How do you grip a protein surface where greasy side chains lie right beside charged ones? Covering the former pays, while burying the latter without a partner costs. That was the problem posed by our target, a bacterial DUF4242 domain-containing protein, and we faced it with a 90-residue minibinder. Every structure and outcome I describe was computed, and none was measured.

Here is the target: MAPMHTYMVDCDLPGMTREQLAGSQARIQRACEQAAARGDVVRYLRAIWVPVDGRVMYLFQAPDATAVEAVCRAAEVPFLRVVDAVDGNGL

And here is the starting binder: NFVVEDGITTFPLDFLIELLKDVRIPGEEFFSFPREPGPNSGPMPSFKDVMSALSEEQKDFFRSFGFSDEEIRLIVLNVRQLARERRRRQ

Predicted starting complex, target first:
Amino acid sequence: MAPMHTYMVDCDLPGMTREQLAGSQARIQRACEQAAARGDVVRYLRAIWVPVDGRVMYLFQAPDATAVEAVCRAAEVPFLRVVDAVDGNGL
Amino acid sequence: NFVVEDGITTFPLDFLIELLKDVRIPGEEFFSFPREPGPNSGPMPSFKDVMSALSEEQKDFFRSFGFSDEEIRLIVLNVRQLARERRRRQ
Repeated sequence: MAPMHTYMVDCDLPGMTREQLAGSQARIQRACEQAAARGDVVRYLRAIWVPVDGRVMYLFQAPDATAVEAVCRAAEVPFLRVVDAVDGNGL
Repeated sequence: NFVVEDGITTFPLDFLIELLKDVRIPGEEFFSFPREPGPNSGPMPSFKDVMSALSEEQKDFFRSFGFSDEEIRLIVLNVRQLARERRRRQ
């Protein structure tokens, strides 16, 4: 079983409505299902939305950041960065 | 007000700023999440340093929305960076 890391995908999405965000979440979930069918396990966890600055943080568990990036691209979700929870320390 | 719907948690930035206003995280002043892939600034504050800087009440606030402690670390660092970015624009 490949080790799973927690990733945060940080997005700058000004003017996003809740309906559009729910739609993006549905596309992410479908992309994760499709990746799992190919053997690439990416678990979508949840989203955090800061509407004033138009920032969205998506949280995932995956074996590496490349798998998370592929899901976001398939879901047509543009992002600033993918951050590994263990990056830069020993946790 | 907080809204949790379909796995989307909505936080007003001003509330998070006030919630975390007295928090001091070692090394945070030298850290920022990069705008581009690759190394940028000082090292990301460690899990231990972030979680030790938060009170149990602050951690329990985030846990009540289902966040793991790993997620709390990332969220706290990111929103505090957003707050710093907003201050620089003022």

At the outset, the binder's second strand paired with the target's backbone at Ala47 and Trp49. Its fourth helix lay across the target's sheet, and a loop reached the target's Arg81 and Val83. A script chose the swaps, and each mutant was compared with the best so far, which I call the working design.

## Mutant 1: P34W/L74Y

Our calculations indicated that P34W/L74Y strongly disfavored complex formation. In the binder's loop, Trp34 kept proline's backbone hydrogen bond to the target's Arg81 and added contact with Asp10. On the fourth helix, Tyr74 gained hydrogen bonds to the target's backbone but left Met8, which leucine had covered. Other binder contacts slipped too, so the larger rings may have fitted poorly.

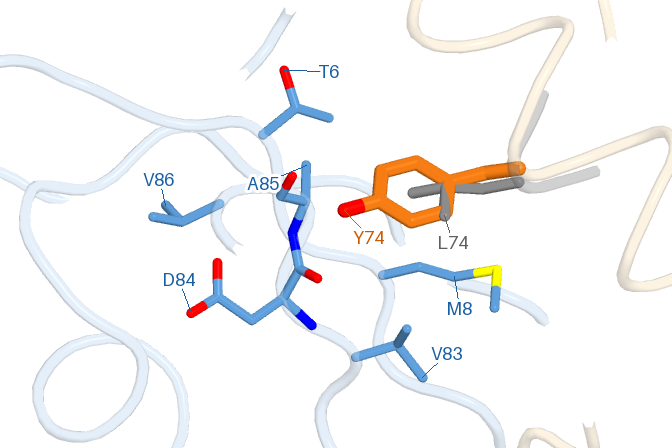
L74Y near the target's Thr6, Met8 and Ala85, with the old side chain gray, the new one orange and target residues blue. The close-ups each come from a single predicted structure, whose polar contacts are dashed; the text follows the consensus of the predictions, so the two can differ.

## Mutant 2: F33I/E71R

In silico, the affinity of F33I/E71R fell far below the working design's. The binder's Phe33 had rested against the target's Arg81 and Val83, and its Glu71 had formed a salt bridge with the target's Arg46. Setting arginine opposite arginine could repel, but the mutant could not be placed reliably, so that remains a guess.

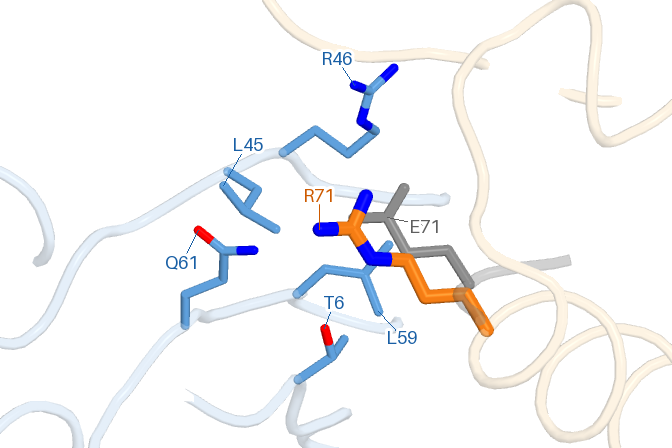
E71R with the target's Leu45, Arg46 and Leu59.

## Mutant 3: I8Q/F33L

With I8Q/F33L, the complex was predicted to form far less readily. Gln8, on the binder's second strand, still met the target's Leu21 and Gln25, but brought a polar amide where isoleucine had offered hydrocarbon. The binder's Leu33 retained the target's Arg81 and let go of Val83. Either swap could have weakened the hydrophobic fit.

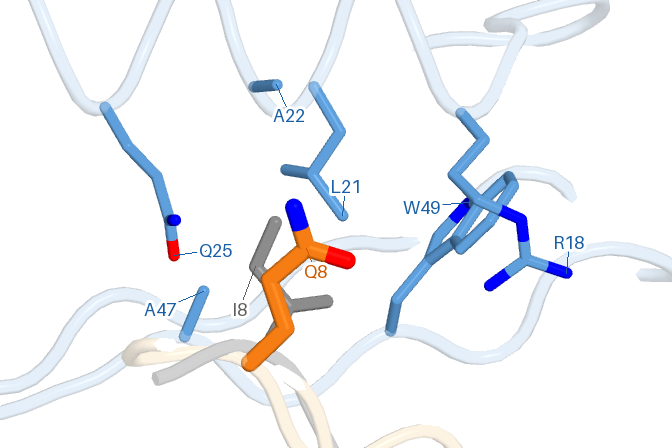
I8Q with the target's Leu21, Gln25 and Trp49.

## Mutant 4: P45V/L82I

Introducing P45V/L82I left predicted binding about the same. The binder's loop residue 45 was marginal to the interface before and after. On the fourth helix, Ile82 stayed against the target's Arg55 and also reached Asp53, a conservative exchange that brought no evident benefit. We still had the starting sequence as our working design.

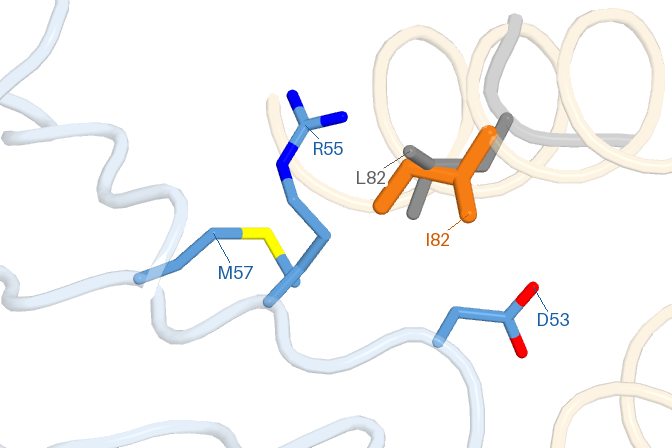
L82I with the target's Asp53, Arg55 and Met57.

## Mutant 5: N40V/N78L

By our calculations, N40V/N78L favored complex formation. The binder's Asn78, on the fourth helix, had sat against the target's Met8 and Met57 while hydrogen bonding to Asp10. Leucine gave up that bond and the Met8 contact, keeping Met57. Hydrocarbon plausibly suited a methionine neighbor better than an amide did.

The binder's Val40 only grazed the target's Arg81 and Val83, but we could not separate the two contributions. Both swaps entered the working design.

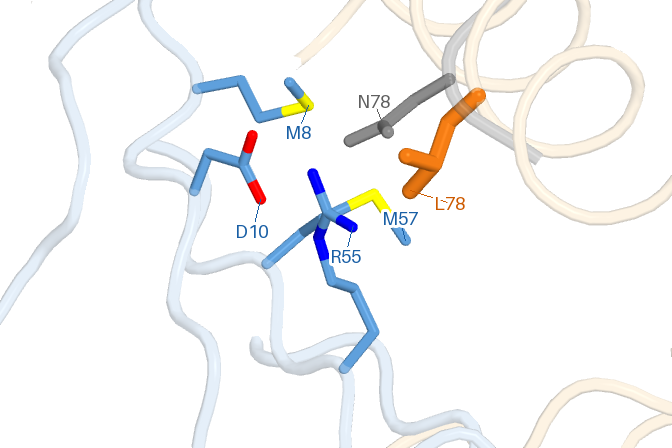
N78L with the target's Met8, Asp10, Arg55 and Met57.

## Mutant 6: E5D/R35Y

The modelled affinity of E5D/R35Y declined steeply. In the working design, the binder's Glu5, on the first strand, formed a salt bridge with the target's Arg18, which the shorter aspartate hardly reached. The binder's loop residue Arg35 had paired with the target's Asp12 and hydrogen bonded to the Asp53 backbone. Tyrosine did neither, so lost charge pairing was a likely cause.

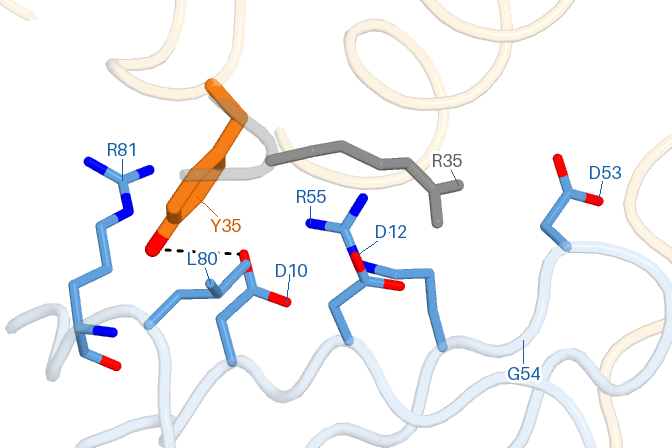
R35Y with the target's Asp12, Asp53 and Arg55.

## Mutant 7: P34Q/L74E

Once the binder carried P34Q/L74E, its complex was expected to form much less readily. Its Gln34 preserved the backbone bond to the target's Arg81. Its Glu74 still lay against the target's Met8 and Ala85, even adding a hydrogen bond. I suspect that extra bond could not repay the cost of putting a carboxylate on a greasy patch.

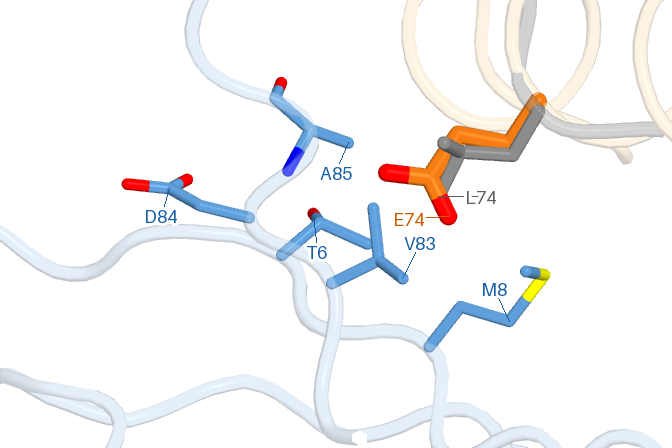
L74E with the target's Met8, Val83 and Ala85.

## Mutant 8: T10V/P39E

Introducing T10V/P39E sharply lowered predicted binding. On the binder's second strand, valine kept threonine's shape and touched the target's Trp49 and Pro51, but had no hydroxyl for Arg18. In the loop, Glu39 lost proline's faint contact with the target's Arg81, and the binder's Pro34 lost its bond to that arginine. Either the missing hydroxyl or a loosened loop might have been responsible.

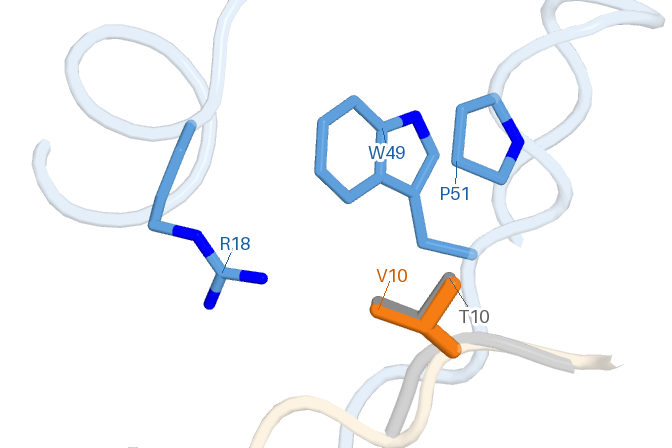
T10V with the target's Arg18, Trp49 and Pro51.

## Mutant 9: F33R/R86K

The calculations showed F33R/R86K heavily disfavoring the complex. The binder's Arg33 found a salt bridge with the target's Asp12, but abandoned Met8 and came close to the positive Arg55. The loop's backbone bonds to the target's Leu80 and Arg81 also disappeared, suggesting that the phenyl ring had helped seat it. On the fourth helix, Lys86 failed to keep arginine's salt bridge with the target's Asp53.

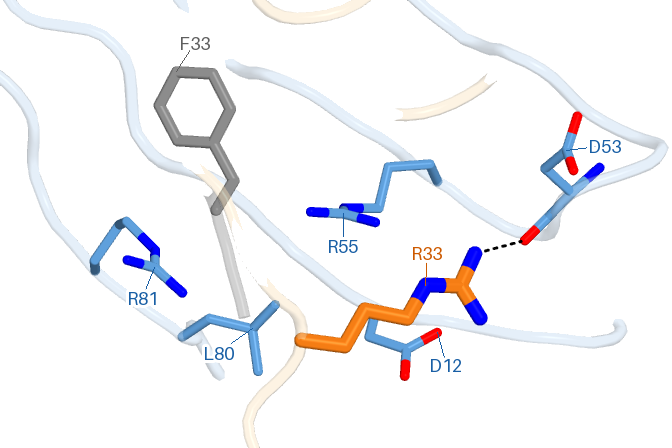
F33R with the target's Asp12, Arg55 and Arg81, the old binder laid onto the new pose.

## Mutant 10: R35E/P37V

In silico, R35E/P37V had much lower affinity than the working design. The binder's Glu35 reversed the charge that had complemented the target's Asp12, and its Val37 lost proline's contact with the target's Leu80. Neither held the target, and the binder's Phe33 and Pro34 lost contacts as well. The loop seemed to work as a unit.

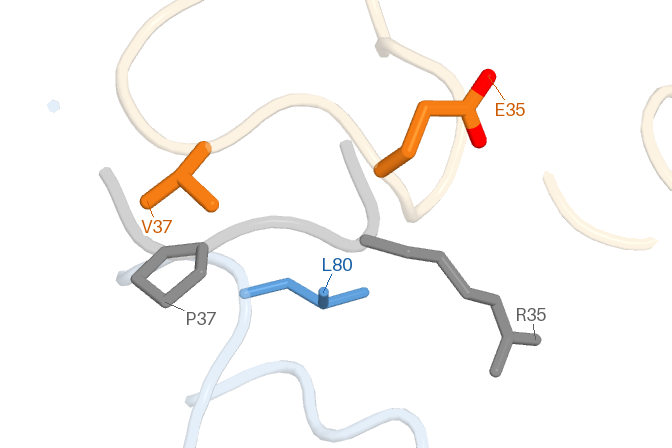
R35E/P37V with the target's Leu80, the old binder laid onto the new pose.

## Mutant 11: E70A/R73Y

With E70A/R73Y on the fourth helix, the complex was predicted to form far more readily. The binder's Glu70 had touched the target's Val86, whereas alanine tucked against Thr6 and Gly88. The binder's Tyr73 traded arginine's hydrogen bond to the target's Ala85 backbone for a snug contact with that residue.

Perhaps this largely uncharged corner preferred a methyl group and a ring to long, charged side chains, although neither swap was tested alone. We carried both forward in the working design.

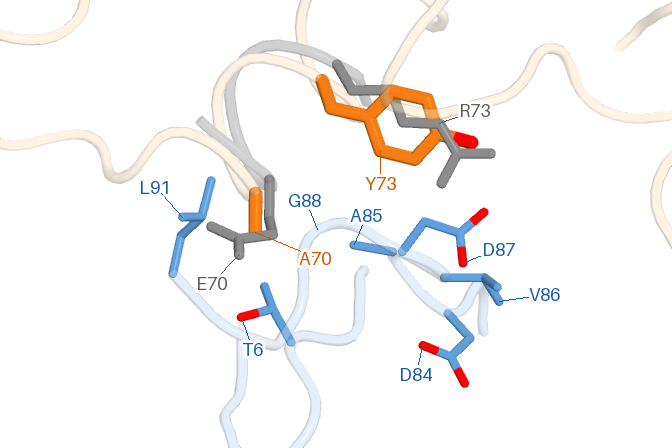
E70A/R73Y with the target's Thr6, Ala85, Val86 and Gly88.

## Mutant 12: L13V/E71A

Introducing L13V/E71A left computed binding essentially intact. On the binder's first helix, Val13 met the target's Val50 just as leucine had. The binder's Ala71 surrendered the salt bridge with the target's Arg46 and only brushed Thr6 and Leu59. That bridge looked dispensable, though new contacts from the binder's Phe65 and Phe67 may have compensated. The working design stood.

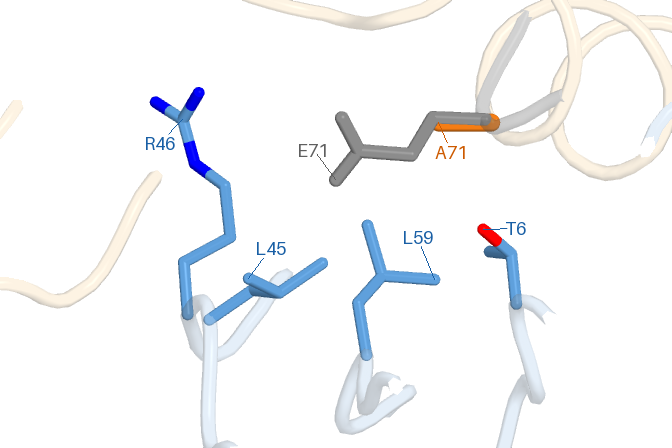
E71A with the target's Leu45, Arg46 and Leu59.

## Mutant 13: L13H/F67K

Our calculations indicated that L13H/F67K disfavored complex formation. The binder's His13 shifted from the target's Val50 to Val52. Its loop residue Phe67 had covered the target's Arg46 and Ile48, while lysine lost Ile48 and set a positive charge beside Arg46. Both swaps made hydrophobic positions polar, which could explain the decline.

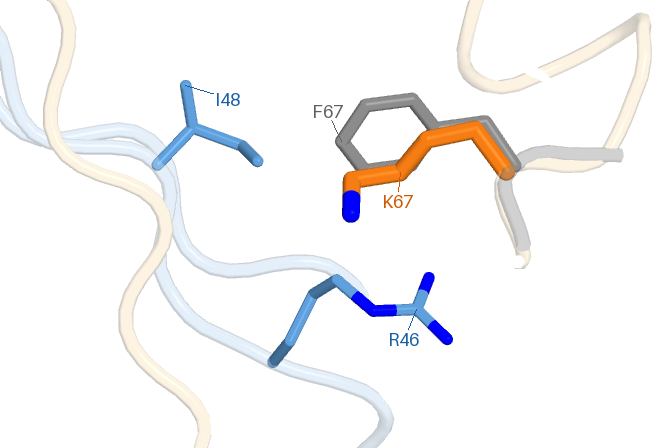
F67K with the target's Arg46 and Ile48.

## Mutant 14: T10M/L13M

The modelled affinity of T10M/L13M was on par with the working design's. The binder's Met13 maintained contact with the target's Val50. Its Met10 lay against the target's Trp49 and Pro51, without threonine's hydrogen bond to Arg18. So that bond was apparently not essential here, which makes it harder to blame T10V alone for the earlier drop. We kept neither swap.

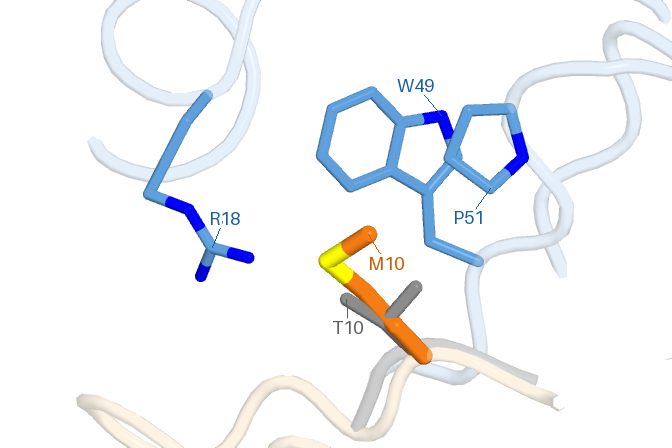
T10M with the target's Arg18, Trp49 and Pro51.

## Mutant 15: P34G/E71V

With P34G/E71V, the complex was expected to form about as readily, and the working design stayed put. The binder's Gly34 kept the backbone bond to the target's Arg81, so proline itself seemed unnecessary. Its Val71 retained the target's Leu59 without the Arg46 salt bridge. This hints that position 74 drove the losses in mutants 1 and 7, although larger side chains at 34 might also have hurt.

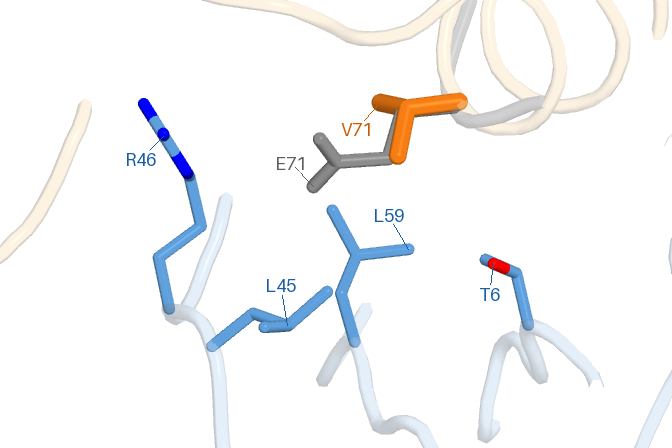
E71V with the target's Leu45, Arg46 and Leu59.

## Mutant 16: R35Q/F67Y

Introducing R35Q/F67Y greatly lowered predicted binding. The binder's Tyr67 covered the target's Arg46 and Ile48 as phenylalanine had. Its Gln35, however, lost arginine's links to the target's Asp12, Asp53 and Arg55, and merely skimmed Leu80. Every mutant that replaced Arg35 fared much worse, making that swap the likelier cause, though it always had a companion.

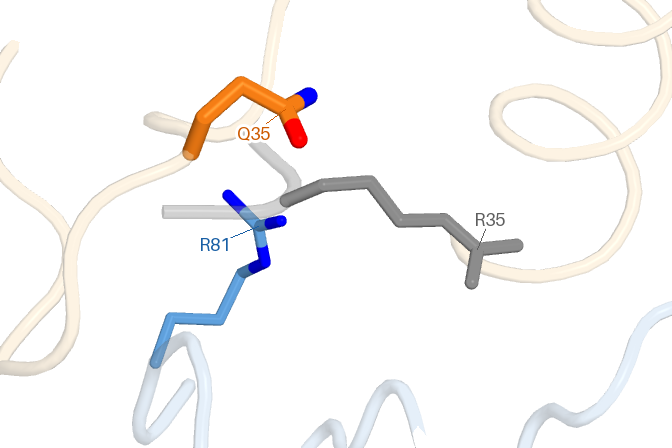
R35Q with the target's Arg81, the old binder laid onto the new pose.

## What the predictions favored

The best design overall was mutant 11, carrying N40V/E70A/R73Y/N78L. It was predicted to bind far better than the start, with a confidently modelled interface.

Here is its sequence: NFVVEDGITTFPLDFLIELLKDVRIPGEEFFSFPREPGPVSGPMPSFKDVMSALSEEQKDFFRSFGFSDAEIYLIVLLVRQLARERRRRQ

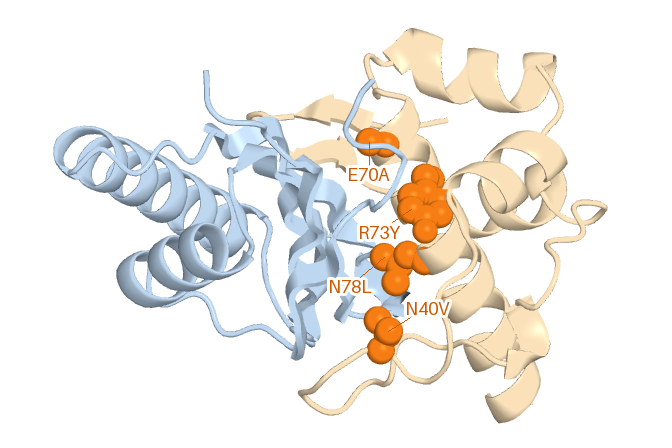
The whole final complex, with the target pale blue, the binder pale orange and side chains that differ from the start as orange spheres.

So what did this target want? The predictions favored a binder strand paired with the target's Ala47 and Trp49, with hydrophobic Ile8 beside the target's Leu21. Across the sheet, they favored uncharged binder side chains: small Ala70 at the target's Thr6, aromatic Tyr73 at Ala85, Leu74 at Met8, Leu78 at Met57 and Phe67 at Ile48. In the binder's loop, they favored Phe33 over the target's Met8 and Val83, and Pro37 against Leu80.

Charges were favored where they had partners, above all the binder's Arg35 with the target's Asp12, and possibly its Glu5 with Arg18 and its Arg86 with Asp53. Binder positions 13, 34, 71 and 82 accepted some nonpolar alternatives.

With the caveat that every swap came in a pair, the predictions argued against replacing the binder's Phe33 or Arg35, making its position 74 charged or bulky, or setting a positive charge beside the target's Arg46.